# Fitting a minibinder to dihydrofolate reductase

How can a small protein satisfy a site that mixes greasy side chains, glycine-rich loops and several arginines? Each calls for different chemistry, often within a single turn of helix. That is the problem posed by this dihydrofolate reductase from a bacterium of the Terrabacteria group. Every structure and binding effect described here is a computational prediction, and none is a laboratory measurement.

The target: MNAIVSVTPSWGIGRDGALLVRNRADMRRFVELTMGGTVIMGRKTLQSFPGGPLRGRRNVVLTRGTGGLPEGVEVASGIEEALGLVADTTPDEVWLIGGQSVYQELLPWCERAYVTMNYVEAEADAWFPRLDDLPGWRIESREEGGVTAGGVPFEYLTYRQLEPRGLEGHD

The starting binder, with 64 residues and three helices: EDFSYFSAWVFSHLLAAARAMMNGKDDSPESQEDIEILAELFGMDREELKRVLEKAAKEMMARQ

Predicted structure:
């Protein structure tokens, strides 16, 4: 299972529901990486999609609430149910796409985190876990991404978890 | 509570595309790039996406 996220150097992902950085190249990369796979998200993330679930991908929503979700999604009420839904899926084709609580709850099962680092300072009220401070995580690769239209330099960082929890059907 | 960077990122791009359409500037290279990416992201054709963007623009105007 992978996480995919775009952050600033503070590992911030958003403020007041607003984007910290507009990055078209990163949006294209997101589409390329996730297409044909499975995406796991929170209820608010899905509800923010004006077009409904992401087509061409299996949509899994991790939420404790019931009802009010569109057709074409699978619902998991907890971590165990979410892992059960993807147990027979190739782990490398499963993507956490947010939000903050989904990243935090499922990070132990991630083999990799695909992190876009946008080099600009911005205040945030939501974060991705600071992988550089976690002893079980290491940078596997670093690739220069370019500069956004707004003049923000960015890189693609791939982090690897040394001992991820397995996606097993035992539970 | 479960707001994510991805939702904010998608919404920001939708808002920019909707504003360009409202201003009659949706034929710029930047606006066409945003429309193309969003169409690919949601798996919509351009007609379907334009309707989504028109709805978003209407909601923005209703908040004035």
């Amino acid at each position: 299972m992978n996480a995919i996220v775009s952050v600033t150097p503070s590992w911030g992902i958003g403020r007041d529901g607003a984007l910290l950085v507009r990055n078209r190249a990163d949006m294209r990369r997101f589409v390329e990486l996730t297409m044909g796979g499975t995406v796991i998200m929170g209820r608010k993330t899905l509800q923010s999609f004006p077009g409904g679930p992401l087509r061409g991908r299996r949509n899994v929503v991790l939420t404790r609430g019931t009802g009010g979700l569109p057709e074409g999604v699978e619902v998991a009420s907890g971590i165990e149910e979410a892992l059960g839904l993807v147990a027979d899926t190739t782990p490398d084709e499963v993507w956490l796409i947010g939000g903050q609580s989904v990243y935090q709850e499922l990070l132990p099962w991630c083999e990799r985190a695909y992190v876009t680092m946008n080099y600009v300072e911005a205040e945030a009220d939501a974060w991705f876990p600071r992988l550089d401070d976690l002893p079980g995580w290491r940078i596997e690769s670093r690739e220069e991404g370019g500069v956004t239209a707004g003049g923000v330099p960015f890189e693609y960082l791939t982090y690897r978890q040394l001992e991820p929890r397995g996606l097993e059907g035992h539970d | 509570e479960d707001f994510s960077y991805f939702s904010a990122w998608v919404f920001s791009h939708l808002l920019a595309a909707a504003r360009a359409m409202m201003n009659g500037k949706d034929d710029s290279p930047e606006s066409q790039e945003d429309i193309e990416i969003l169409a690919e992201l949601f798996g919509m054709d351009r007609e379907e996406l334009k309707r989504v963007l028109e709805k978003a623009a209407k909601e923005m105007m209703a908040r004035q």

Each step makes two replacements in the binder and is compared with the running best, which at first is the starting design.

## The hydrophobic patch and its rim

Could F6V and F42N cost the binder some of its modelled grip? No, the predicted grip tightens greatly. In the first helix, V6 keeps the old phenylalanine's contacts with target F30 and F49 but gives up L54 and I97. In the second, F42 lies against target F49, P50 and L54, whereas N42 touches P50 and hydrogen-bonds to the backbone of G52 and R55. A polar side chain plausibly suits this loop's exposed backbone, though the credit cannot be divided. Both replacements are carried forward.

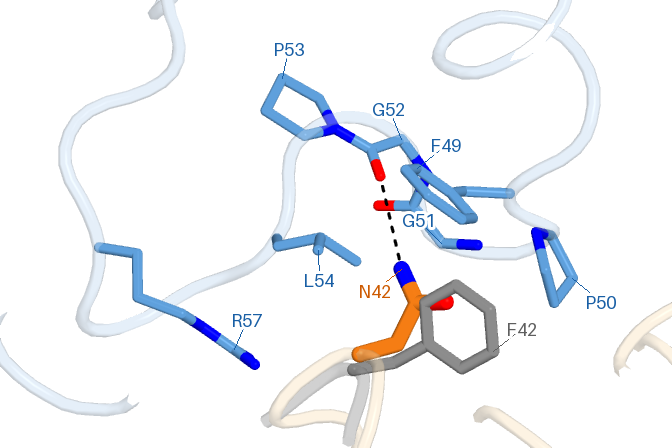
F42N beside target F49, P50, G52 and L54, with the old side chain gray, the new one orange and the target blue. Dashes in these pictures mark polar contacts in a single prediction; the text counts only contacts that most of the models share.

Is the L41D, N42M variant a poorer predicted binder than the running best? Yes, far poorer, and it has no reliable placement on the target. Binder L41 normally rests on target M27, F30 and V31, an unwelcoming home for a charge. Methionine also cannot offer the side-chain hydrogen bonding of N42, so either change could be responsible.

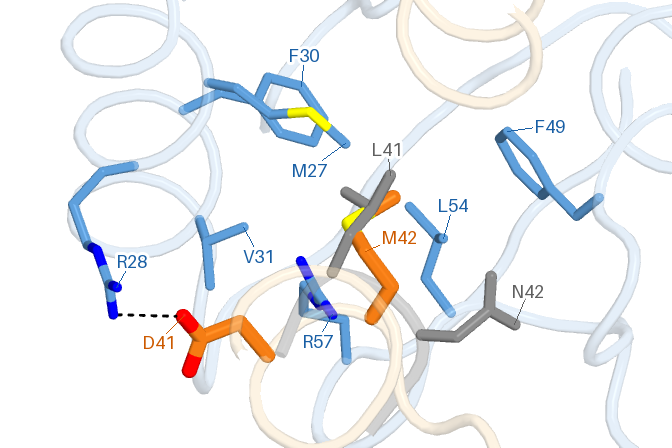
L41D and N42M near target M27, F30, V31 and L54.

## The contact faces of the first two helices

What do Y5A and E36P do to computed binding strength? It drops sharply. Binder Y5 lies against target V5 and S6, while alanine only grazes S6 and L19. Proline removes the salt bridge from binder E36 to target R28 and may also strain the second helix.

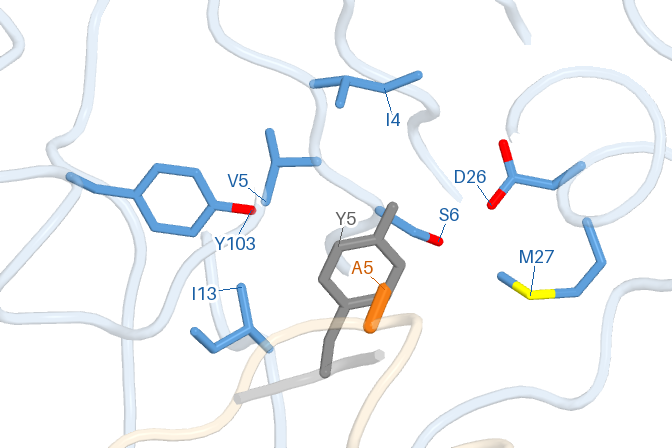
Y5A among target I4, V5, S6 and I13.

If we make Y5G and E36L, do we lose predicted affinity? Yes, a great deal, and the model finds no convincing pose. Glycine leaves no side chain to meet target V5 and S6, and tends to loosen helices. Leucine is comfortable in a helix but cannot pair with the charge of target R28.

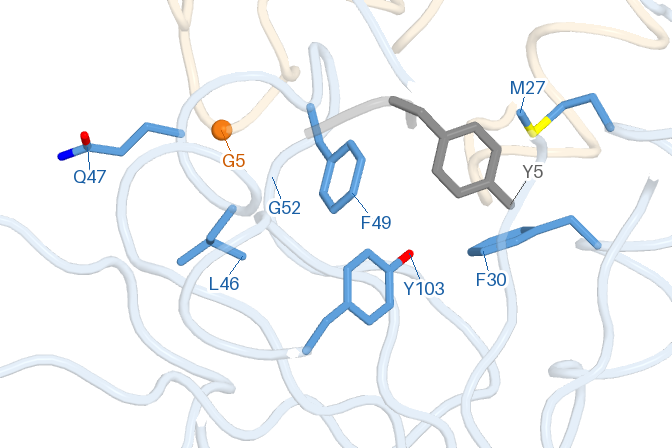
Y5G, with the variant laid onto the earlier design's pose, shown with target M27, F30, F49 and Y103.

Might S12W and M44D weaken the modelled hold? Yes, it loosens greatly. Tryptophan in the first helix trades a hydrogen bond to target R22 for packing against it. After the second helix, aspartate abandons the contacts of binder M44 with target P50 and G51, and neighbouring N42 and G43 lose contacts too. A new salt bridge from binder D45 to target R55 apparently cannot compensate.

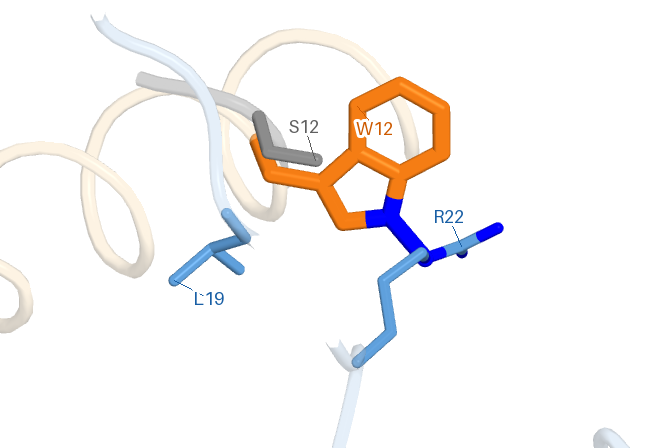
S12W beside target L19 and R22.

Does Y5N with A16S make a poorer binder in the prediction? Yes, a poorer one. Asparagine hydrogen-bonds to the backbone of target S6 and I13 but loses the tyrosine's contact with V5. Binder position 16 only brushes target R22, before and after. Hydrogen bonds from binder S4 and G43 also vanish, and the new ones seem an inadequate substitute for a well-seated ring.

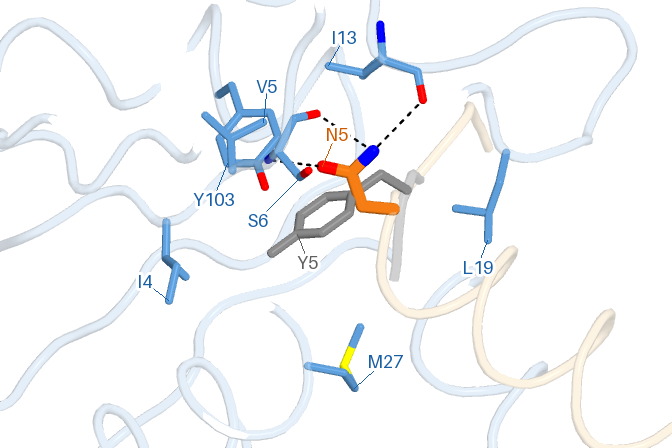
Y5N near target V5, S6 and I13.

How do S7D and L41I affect predicted binding strength? It decreases steeply, leaving no dependable pose. Binder S7 hydrogen-bonds to target S48, where a larger, charged aspartate may fit badly. Isoleucine stays hydrophobic but branches closer to the backbone, which could disturb the fit against target M27, F30 and V31.

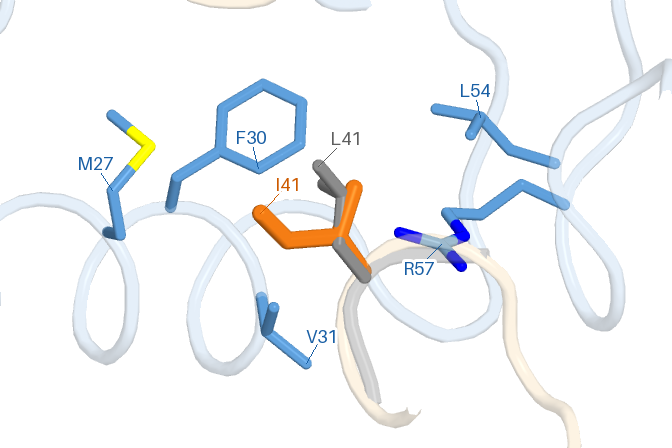
L41I facing target M27, F30 and V31.

Do Y5K and I37Y cost us computed affinity? Yes, it falls a long way, and the binder's position becomes uncertain. Lysine brings a charge to the spot where tyrosine meets target V5 and S6. Binder I37 nestles among target R24, M27 and R28, where an aromatic ring may be too bulky.

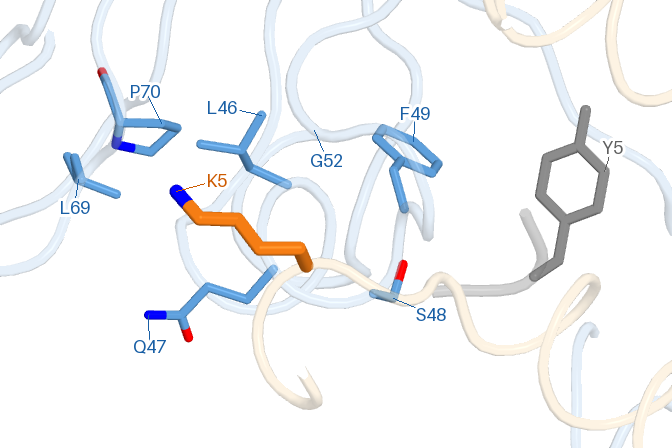
Y5K, with the variant laid onto the earlier design's pose, shown with target L46, Q47, S48 and F49.

Could E40Q and L41I loosen the predicted grip? Yes, it loosens. Glutamine touches target V31 but forfeits the salt bridge from binder E40 to R28. Isoleucine keeps target M27, V31 and the backbone hydrogen bond to R57, yet misses F30. Since this variant still docks with I41, S7D probably contributes to the steeper loss in the earlier pairing.

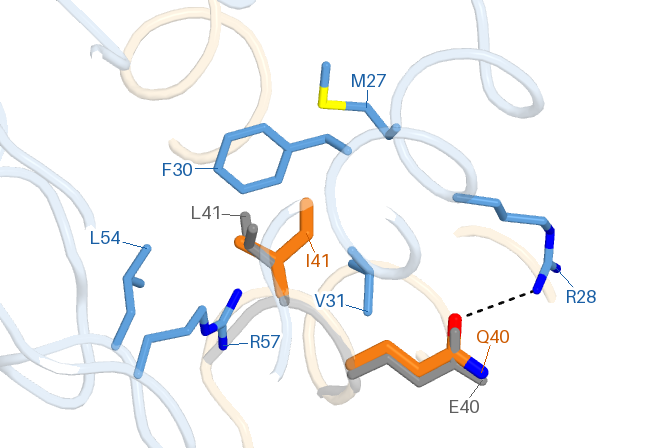
E40Q and L41I beside target R28, F30 and V31.

## The N-terminal loop and the flanking contacts

Is the D2N, S4T variant expected to bind more poorly than the running best? Yes, much more poorly, with no trustworthy pose. Binder D2 hydrogen-bonds to the backbone of target Q100 and S101 and to the S101 side chain. These residues begin a helix, where a negative charge is often welcome, and asparagine is neutral. Threonine's extra methyl may also crowd the hydrogen bond from binder S4 to target T45.

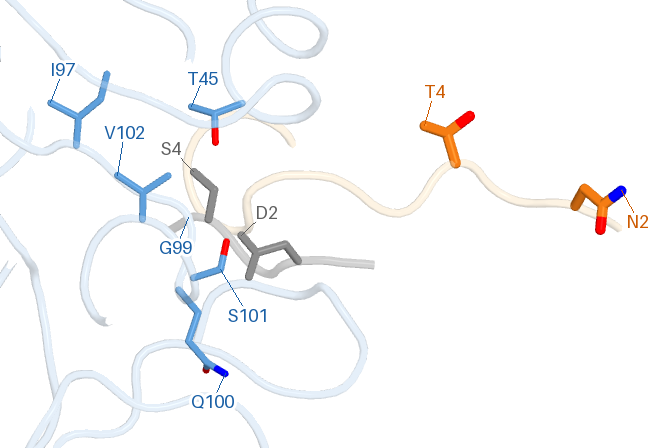
D2N and S4T, with the variant laid onto the earlier design's pose, near target T45, Q100 and S101.

What is the impact of D2N and E48K on modelled binding strength? It decreases greatly. Binder N2 keeps a hydrogen bond to target S101 but loses the aspartate's backbone bonds and packing. In the third helix, lysine breaks the salt bridge from binder E48 to target R55. Both changes remove negative charge from places that appear to favor it.

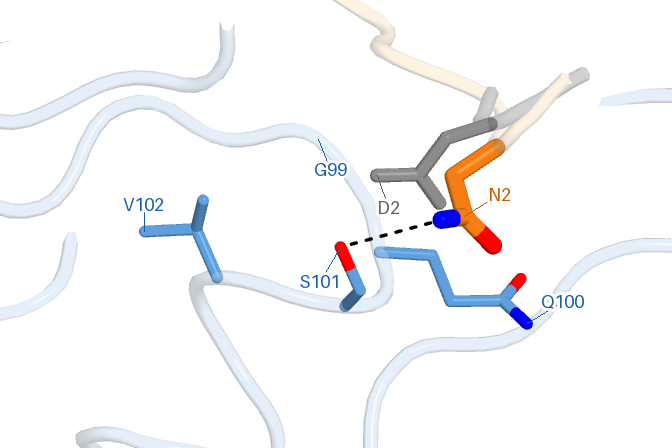
D2N next to target G99, Q100 and S101.

With E36D and L41M, do we lose predicted affinity? Yes, it falls. The shorter aspartate hardly reaches target R28, so keeping the charge does not keep the salt bridge. Methionine reproduces leucine's contacts with target M27, F30, V31 and R57, although its flexibility could carry a cost that contacts do not reveal.

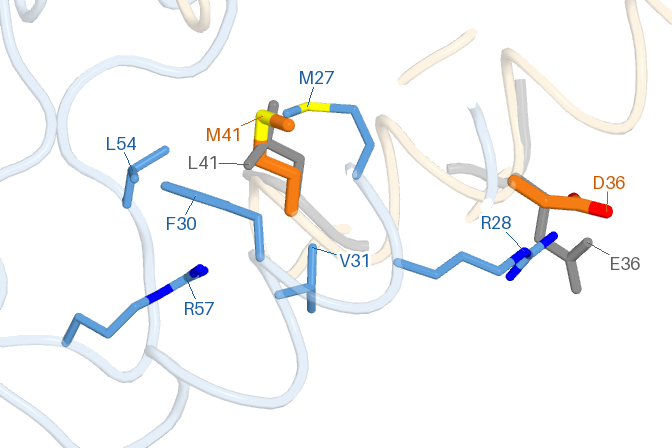
E36D and L41M near target M27, R28, F30 and V31.

Could S12A and A56M cost some of the computed grip? No, the predicted grip tightens. Alanine gives up the hydrogen bond to target R22 and only skims L19 and R22. Binder position 56, in the third helix, makes no lasting target contact either way. Elsewhere, binder L14 meets target P50 and N42 gains a hydrogen bond to the backbone of G51. The contacts offer no clear explanation, though both new residues favor helices and may steady the fold. This variant becomes the running best.

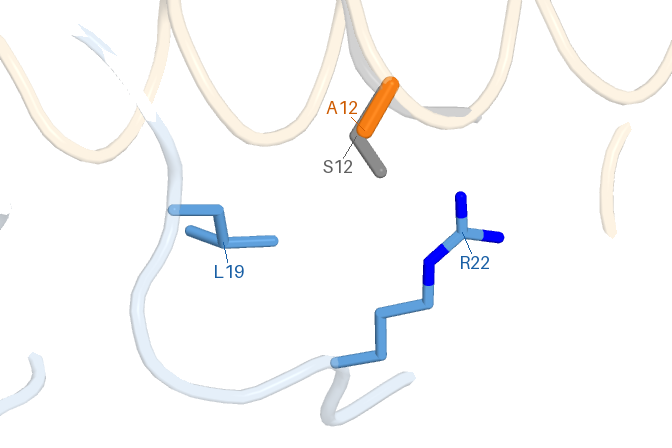
S12A beside target L19 and R22.

Is the F3W, S4F variant a poorer binder in the model? Yes, far poorer. Binder F3 lies against target I13, G14, G17, A18 and A126, and its backbone bonds to Q100. Tryptophan leaves that pocket and makes a backbone hydrogen bond to target T45. F4 loses serine's bond to T45 while packing against it and F30, F49 and I97. The added bulk seems to displace the loop, since binder D2 also loses its bonds to the target backbone.

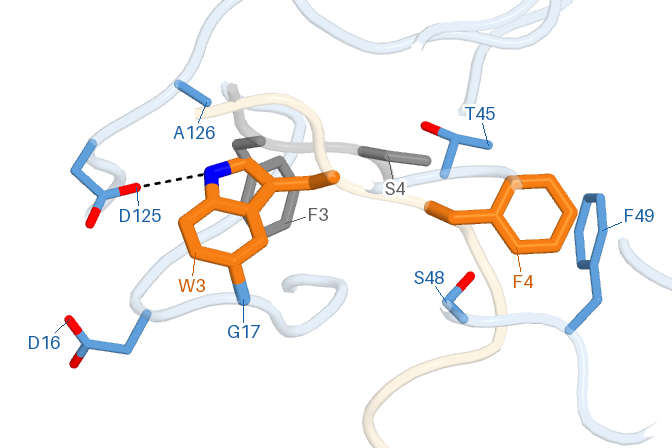
F3W and S4F with target G17, T45, F49 and A126.

## The helical faces and the glycine-lined pocket

What happens to predicted binding strength with S7T and I37L? It drops heavily. Threonine keeps the hydrogen bond to target S48 and adds packing there. Leucine still touches target R24 and R28 but loses M27, and the salt bridges from binder E36 and E40 to R28 disappear. These modest changes of shape may be enough to shift the second helix.

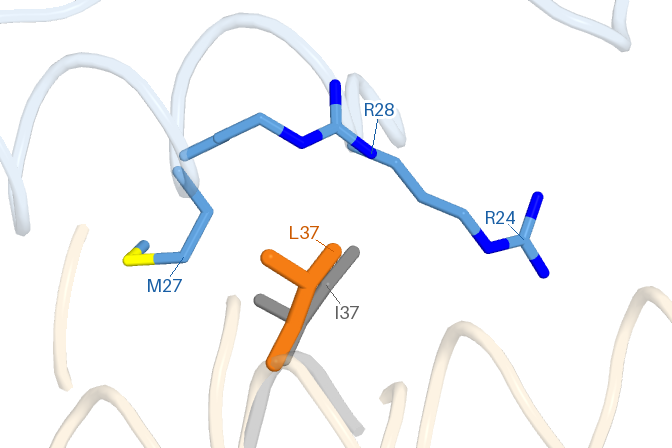
I37L among target R24, M27 and R28.

If we make F3P and A8L, does computed affinity suffer? Yes, it falls. Proline vacates the phenylalanine's pocket and scarcely contacts target G99 and Q100. Where binder A8 touches only target L19, leucine also reaches I13, G17 and A18, perhaps partly filling the vacancy. Binder S7 and N42, however, lose their hydrogen bonds to target S48 and G51.

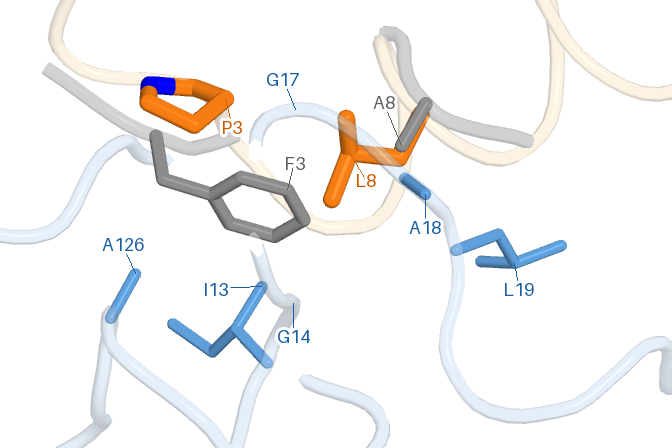
F3P and A8L near target I13, G17, A18 and L19.

## What this target wants

The best design overall carries F6V, S12A, F42N and A56M. It is predicted to bind far better than the start, with a confidently modelled interface.

Its sequence: EDFSYVSAWVFAHLLAAARAMMNGKDDSPESQEDIEILAELNGMDREELKRVLEKMAKEMMARQ

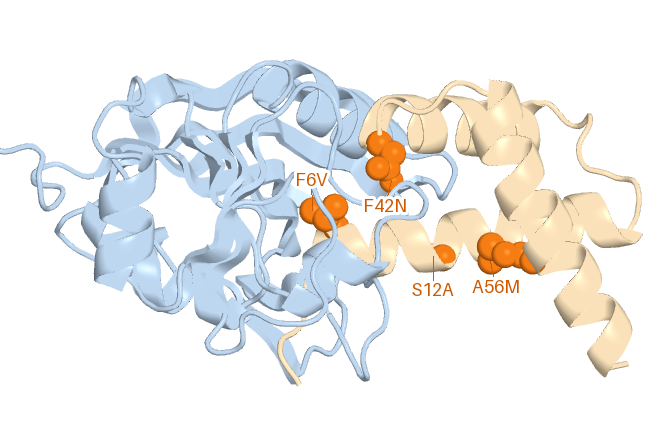
The final complex, with the target pale blue, the binder pale orange and side chains that differ from the start as orange spheres.

The predictions favor hydrophobic side chains of well-matched shape: binder F3 in the glycine-lined pocket, Y5 against target V5 and S6, V6 against F30 and F49, and I37 and L41 around M27. Binder W9 and M44 add packing on target L19 and P50, respectively.

Around these, they favor precise polar partners: binder D2 at the start of the target's Q100 helix, small serines at 4 and 7 for target T45 and S48, and N42 for the backbone around G52. Glutamates at binder positions 36, 40 and 48 reach target R28 and R55, while A12 and M56 may help indirectly.

Because replacements come in pairs, individual preferences remain inferences. Still, the predictions argue against shrinking Y5, crowding the N-terminal loop, putting charge on hydrophobic contacts, and neutralizing or shortening the acidic side chains. Even swaps between leucine and isoleucine deserve caution here.